Side-chain replacements in a minibinder against a ubiquitin-like domain

The binder covers a set of strands and adjoining loops on a ubiquitin-like domain-containing protein from Blepharisma stoltei, a surface that mixes nonpolar side chains with histidines and basic residues. All structures and binding outcomes here come from computation, not measurement.

Target sequence: MASVCFIFPNSSQKLEAEISGELTIRSVKQDLLSKRWPQDQISREKVDSLRFFCMGKELQDDQKLRDYSLPDTNVPIPIHVHIIKTSITRPESHGDGKWCCSCQMF

Starting design, a helical minibinder of 93 residues: SKEEQFNLRELFSKYGIILRNWRDSDLREDASKDFGNTAKDAKSPKIRKIAAALKKELKNAKSAEEFADGFIAVMDKFGVKKPFLEFIDKYLN

This is the structural model for those sequences.
């Protein structure tokens, strides 16, 4: 178990959590979105993907938290969350609702 | 303090994020907002002053190198250059 603190953009509130180092980063992102998403953030339905940064490095989805060199202290490890939003475009979507393979069929 | 240690690591992490992703203006904008929030909300006056200075350095820097130089100067000014260089060596090499 690792004590982490998720730092979200545009929020003064931080989310502390205990995360198994055996979980993949992909699983941690899915858990954050499904179970722990802060109410003061954008709606989870508008989130295309998340980028995690820890100790200056981007965390890769297929790796585990324990695969990174993390501080071994009793202070929570900061994880910066960068939110990649879906295209915001559905208010005017009648005109462009069917473009190429990039159409965001969520 | 534990809170100051957390805040310094948070700020040092932003150095790595910004320098490794200098061309990503969204990440620089997020960092600028995070510095601003810390400058307003951190309990330590020292941390608030550091964050405010870093926000100004990020706003004014024209290149990753200018930002890196400005960041280090702020660390030196506030007496945290040694732990910052140790952070770079351990986590950002």
């Amino acid at each position: 178990m690792a004590s982490v603190c998720f730092i979200f953009p545009n929020s003064s509130q931080k989310l502390e959590a205990e995360i198994s180092g055996e979980l993949t980063i992909r699983s941690v992102k899915q858990d954050l979105l499904s179970k722990r998403w802060p109410q003061d953030q954008i709606s989870r339905e508008k989130v295309d993907s998340l980028r995690f940064f820890c100790m200056g490095k981007e965390l890769q989805d297929d790796q585990k938290l324990r695969d990174y060199s993390l501080p071994d202290t009793n202070v929570p490890i900061p994880i910066h969350v960068h939110i990649i939003k879906t295209s915001i475009t559905r208010p005017e979507s009648h005109g462009d609702g069917k473009w190429c393979c990039s159409c965001q069929m969520f | 303090s534990k809170e100051e240690q957390f805040n310094l690591r948070e700020l040092f992490s932003k150095y790595g994020i910004i320098l490794r992703n200098w061309r990503d203006s969204d990440l620089r904008e997020d960092a600028s907002k995070d510095f601003g929030n810390t400058a307003k909300d951190a309990k330590s006056p020292k941390i608030r002053k550091i964050a405010a200075a870093l926000k100004k350095e990020l706003k004014n820097a024209k290149s990753a190198e200018e930002f890196a130089d400005g960041f280090i100067a702020v660390m030196d000014k506030f007496g945290v250059k040694k732990p910052f260089l140790e952070f770079i060596d351990k986590y950002l090499n």

Each design is compared with its parent, the best design up to that point.

What happens on changing binder phenylalanine 84 to leucine, in helix 5?

Result: Predicted affinity is higher, and this design becomes the parent. Neither side chain touches the target steadily, so the effect is probably indirect. Elsewhere, binder Asn37 gains a hydrogen bond to the backbone of target Ser11 and contact with target Ser12.

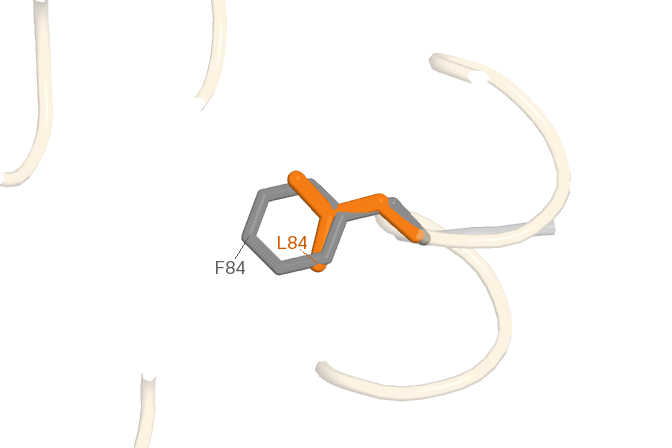
Phenylalanine 84 to leucine, with the old side chain gray and the new one orange; target residues, blue in close-ups, are too distant to appear. In every panel, a dashed line is a polar contact in that particular model; the text goes by what most predictions agree on, which may be fewer bonds.

How does the design respond to phenylalanine 6 to tryptophan, in helix 1?

Result: The replacement is predicted to be strongly deleterious. Phenylalanine lies among target Cys5, Ile7, Lys14, Val75, Pro76 and Pro78. Tryptophan loses the valine and the prolines, suggesting that its larger ring fits the site poorly.

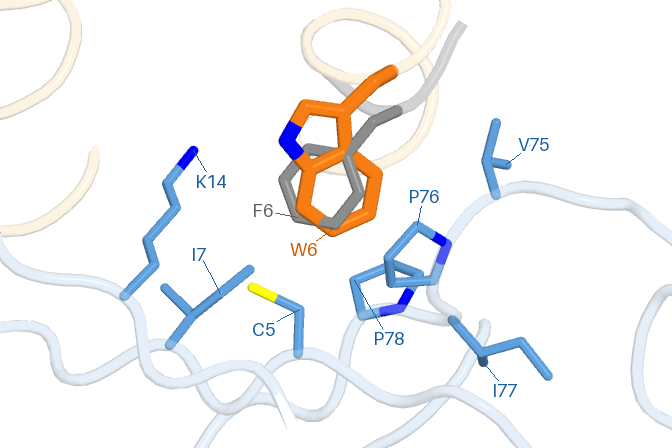
Phenylalanine 6 to tryptophan, with target Cys5, Ile7, Lys14 and Val75 through Pro78.

What follows from isoleucine 17 to asparagine, also in helix 1?

Result: Predicted affinity is much lower. Isoleucine rests against target Phe53, Gly56 and His80, whereas the variant cannot be placed reliably. A polar amide is probably a poor cover for this largely nonpolar patch.

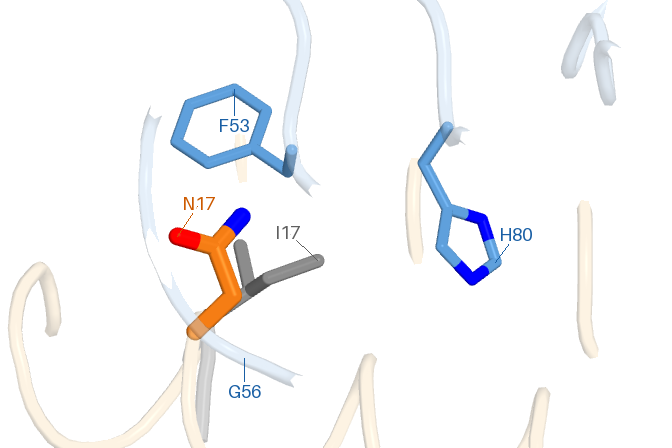
Isoleucine 17 to asparagine, overlaid on the parent's pose, with target Phe53, Gly56 and His80.

In helix 5, what is the effect of tyrosine 91 to glutamate?

Result: Predicted affinity falls sharply. Tyrosine contacts target Met55, Leu70 and Pro71 and makes a backbone hydrogen bond to target Lys57. Glutamate only grazes Met55, and its charge is likely unsuited to these nonpolar neighbors.

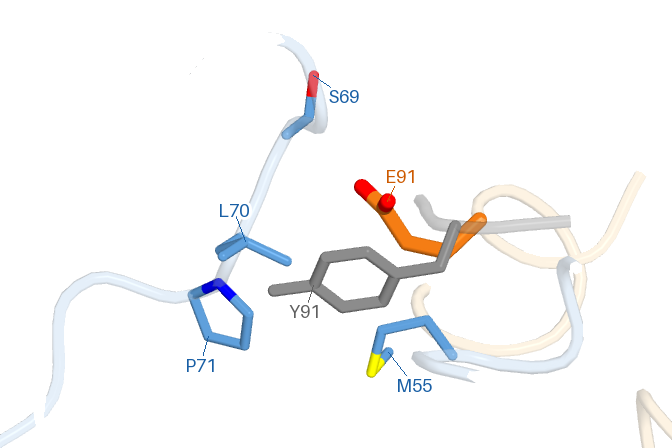
Tyrosine 91 to glutamate, with target Met55, Ser69, Leu70 and Pro71.

What comes of combining glutamine 5 to leucine and arginine 9 to glutamine in helix 1 with lysine 33 to leucine and threonine 38 to isoleucine in helix 2?

Result: The set is predicted to be beneficial and is carried forward. Binder Leu5 settles against target Thr73 and Val75, which glutamine only brushed. Binder Gln9 and Leu33 stay on target Pro71 and Pro9 respectively, giving up hydrogen bonds to target Thr73 and Asn10. Position 38 remains off the interface. Added nonpolar contact may help, but no single replacement can be credited.

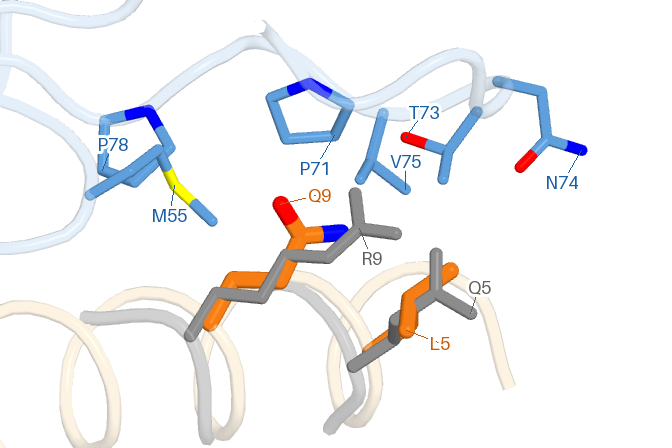
Arginine 9 to glutamine and glutamine 5 to leucine, with target Met55, Pro71, Thr73 and Val75.

How does leucine 92 to isoleucine fare, at the end of helix 5?

Result: Predicted affinity is lower. Leucine lightly touches target Met55 and Gly56, while isoleucine makes no lasting contact, perhaps because it branches closer to the backbone.

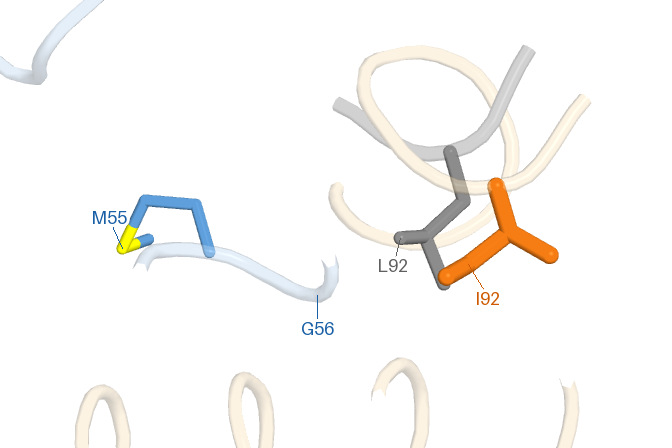
Leucine 92 to isoleucine, with target Met55 and Gly56.

What about isoleucine 17 to alanine, asparagine 21 to aspartate, aspartate 24 to serine and leucine 33 to threonine, all together?

Result: This combination is predicted to be highly deleterious. The salt bridge to target Arg51 moves along the binder's loop from position 24 to 21. Binder Ala17 keeps target Phe53 but loses Gly56 and His80, and binder Thr33 scarcely reaches target Pro9. Lost packing is a plausible cause, though the effects cannot be separated.

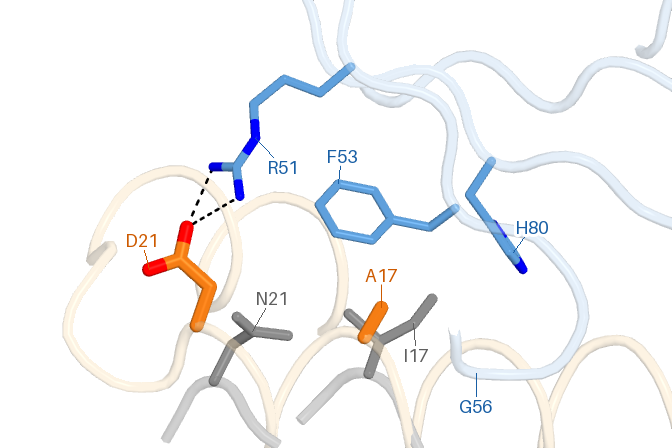
Isoleucine 17 to alanine and asparagine 21 to aspartate, with target Arg51, Phe53, Gly56 and His80.

What does phenylalanine 87 to methionine do in helix 5?

Result: The design has far lower predicted affinity. The ring's contact with target Met55 disappears, as does the hydrogen bond from binder Ser13 to the backbone of target Gly56. In this parent, the ring may help steady nearby contacts.

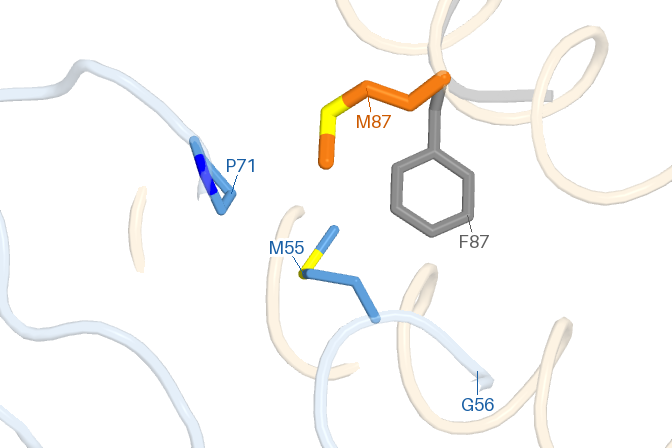
Phenylalanine 87 to methionine, with target Met55, Gly56 and Pro71.

How do phenylalanine 6 to aspartate, asparagine 21 to leucine, leucine 27 to isoleucine and aspartate 34 to asparagine act jointly?

Result: Predicted affinity is much lower, and no dependable bound arrangement emerges. In the parent, positions 21, 27 and 34 touch target Phe53, His82 or Pro9. Putting a charge in the nonpolar site of binder Phe6 is a likely problem, but is not tested alone.

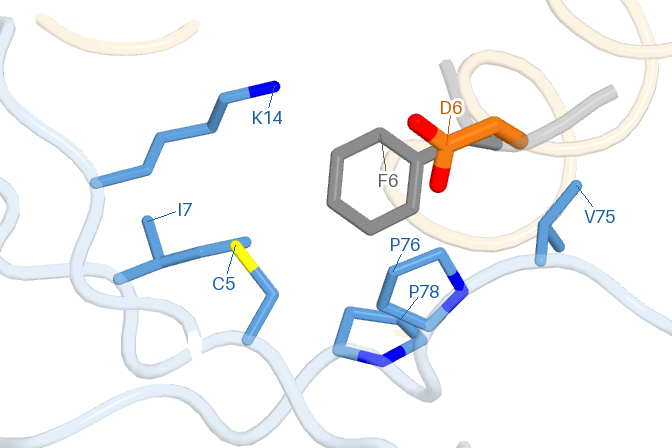
Phenylalanine 6 to aspartate, with target Cys5, Ile7, Lys14, Val75, Pro76 and Pro78.

What is the outcome of leucine 33 to valine?

Result: A strongly deleterious effect is predicted. Leucine lies against target Pro9, but valine only skims target Asn10, and binder Asp34 and Asn37 lose contacts with Pro9 too. Valine may be too short, and it is generally less favorable in helices.

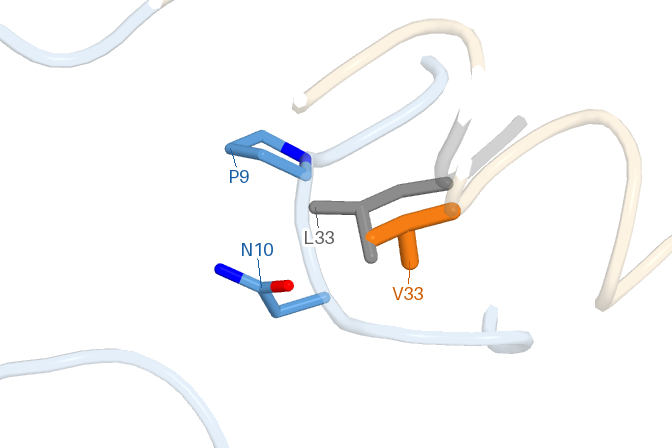
Leucine 33 to valine, with target Pro9 and Asn10.

Back in helix 1, what happens with glutamine 9 to methionine?

Result: Predicted affinity drops steeply. Methionine keeps target Pro71 and adds Pro78, but binder Ser13 and Arg20 lose their hydrogen bonds to the backbone of target Gly56. The extra packing may come at the cost of shifting the helix.

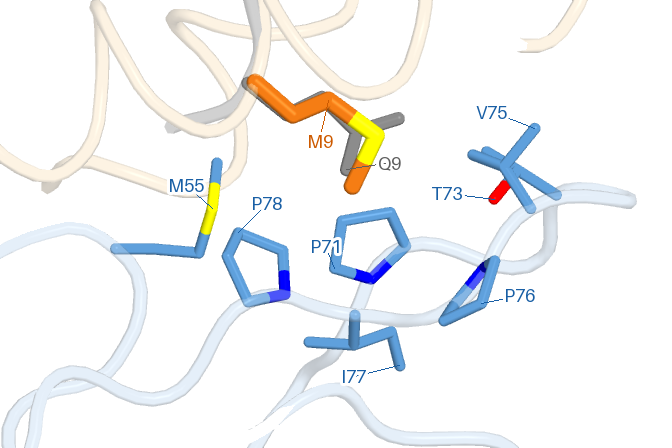
Glutamine 9 to methionine, with target Met55, Pro71, Thr73 and Pro78.

How does leucine 33 to tryptophan compare with the parent?

Result: It is predicted to be neutral and is not kept. Tryptophan contacts target Pro9 as leucine does. Taken with valine, this suggests that reaching the proline matters and further bulk adds little.

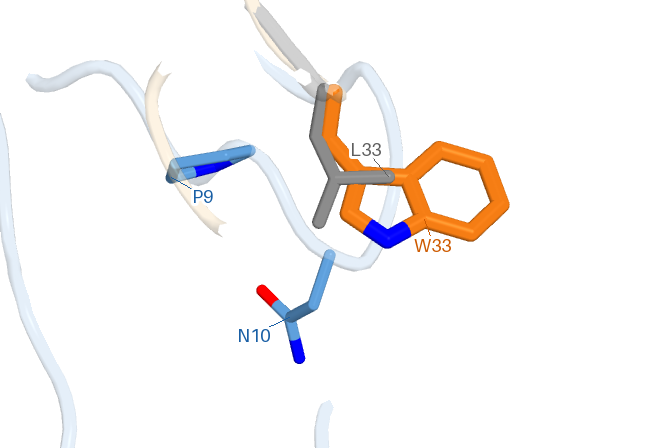
Leucine 33 to tryptophan, with target Pro9 and Asn10.

What follows from leucine 27 to phenylalanine, in helix 2?

Result: The replacement is predicted to be deleterious. The ring retains target Phe53 and His82 and also meets target Arg51, which loses its salt bridge with binder Asp24. The larger side chain may crowd that charge pair.

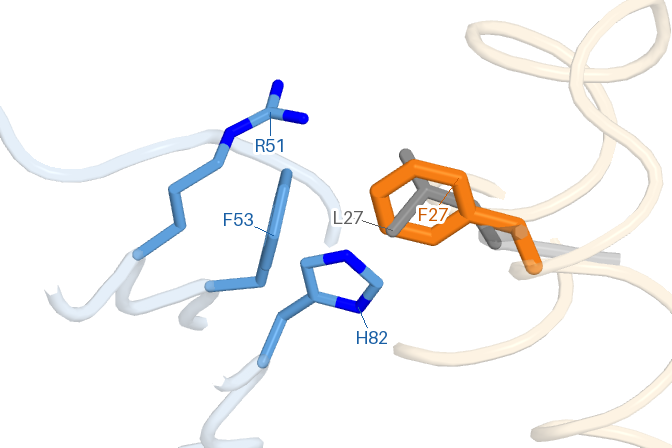
Leucine 27 to phenylalanine, with target Arg51, Phe53 and His82.

Farther along helix 2, what does asparagine 37 to aspartate do?

Result: Predicted affinity is far lower, and the variant's placement is uncertain. Asparagine touches target Ser12 and hydrogen-bonds to the backbone of target Pro9. Aspartate cannot donate a hydrogen bond to that carbonyl, which probably explains the loss.

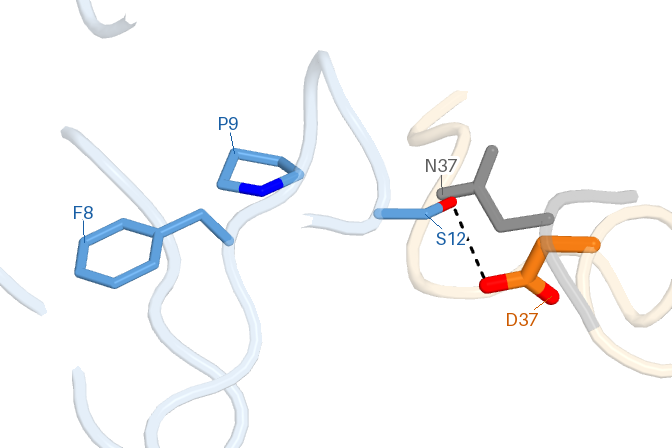
Asparagine 37 to aspartate, with target Phe8, Pro9 and Ser12.

What is the effect of binder lysine 14 to tryptophan, in helix 1?

Result: Predicted affinity is higher, making this the new parent. Lysine simply rests on target His80, whereas tryptophan both packs against it and hydrogen-bonds to it. A flat ring bearing an NH group appears to suit the histidine.

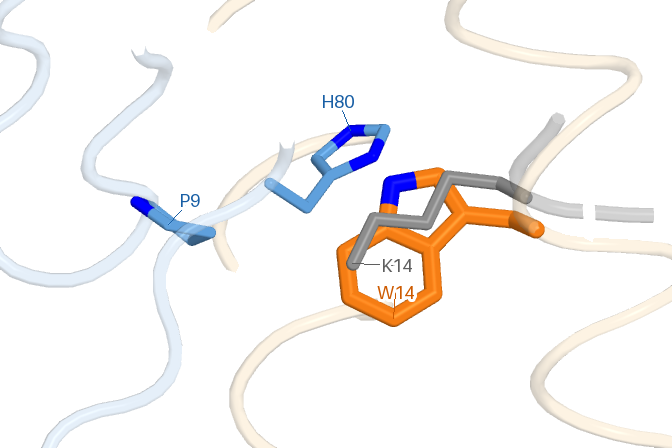
Lysine 14 to tryptophan, with target Pro9 and His80.

How does aspartate 26 to valine fare, early in helix 2?

Result: Predicted affinity is about unchanged, so the parent stays. Valine makes fuller contact with target His82 than aspartate does, with no evident gain.

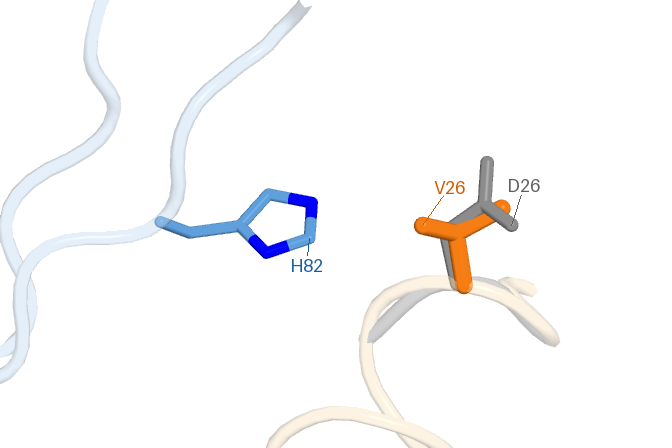
Aspartate 26 to valine, with target His82.

What does phenylalanine 87 to methionine do in the current parent?

Result: This time it is predicted to be neutral, and it is not adopted. Methionine keeps a faint contact with target Met55, where the ring packs fully. The two parents differ only at binder position 14, so tryptophan there may make the interface more tolerant.

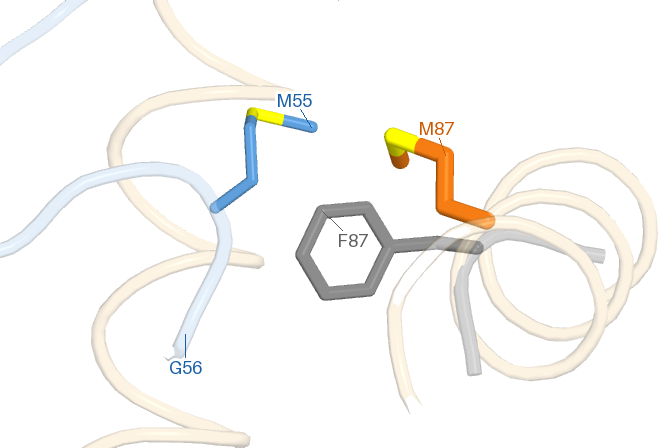
Phenylalanine 87 to methionine, with target Met55 and Gly56.

What happens with glutamine 9 to leucine?

Result: Predicted affinity is lower. Leucine keeps target Met55 and Pro78 but loses Pro71, and hydrogen bonds from binder Asp34 to target His80 and from binder Tyr91 to target Lys57 disappear. As with methionine, a nonpolar residue here seems to disturb polar contacts elsewhere.

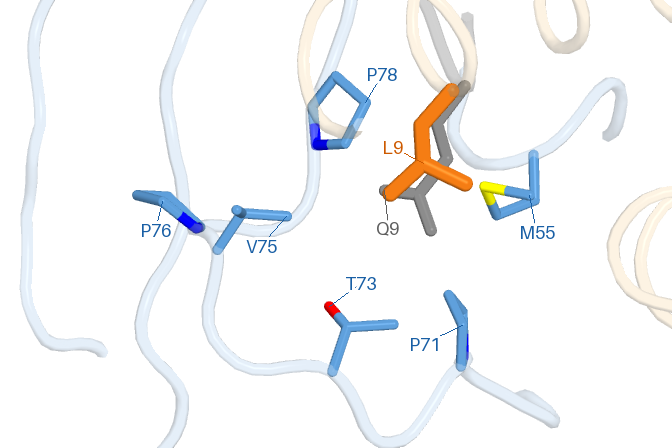
Glutamine 9 to leucine, with target Met55, Pro71, Thr73 and Pro78.

The best design carries glutamine 5 to leucine, arginine 9 to glutamine, lysine 14 to tryptophan, lysine 33 to leucine, threonine 38 to isoleucine and phenylalanine 84 to leucine. Its predicted affinity is far higher than the starting design's, and its interface is modelled with confidence.

Final sequence: SKEELFNLQELFSWYGIILRNWRDSDLREDASLDFGNIAKDAKSPKIRKIAAALKKELKNAKSAEEFADGFIAVMDKFGVKKPLLEFIDKYLN

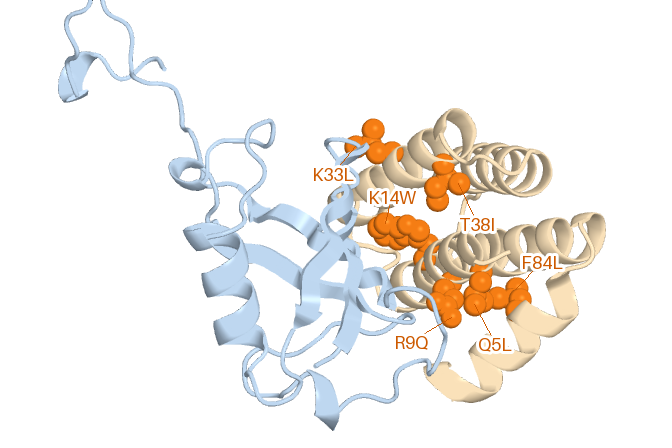
The final complex, with the target pale blue, the binder pale orange and side chains that differ from the start as orange spheres.

Against this target, the predictions favor well-fitted nonpolar side chains on the binder: Phe6 between target Ile7 and Pro78, Ile17 and Leu27 on target Phe53, Tyr91 and Leu92 around target Met55 and Gly56, and a residue at 33 long enough to reach target Pro9. The need for a ring at binder position 87 depends on the parent.

They also favor polar groups on the binder: a donor at 37 for the backbone of target Pro9, the ring NH of Trp14 at target His80, and glutamine over methionine or leucine at 9. They argue against extra bulk at 6 or 27, a polar side chain at 17, negative charge at 37 or 91, and packing gained at the expense of hydrogen bonds to target Gly56 or the salt bridge to target Arg51.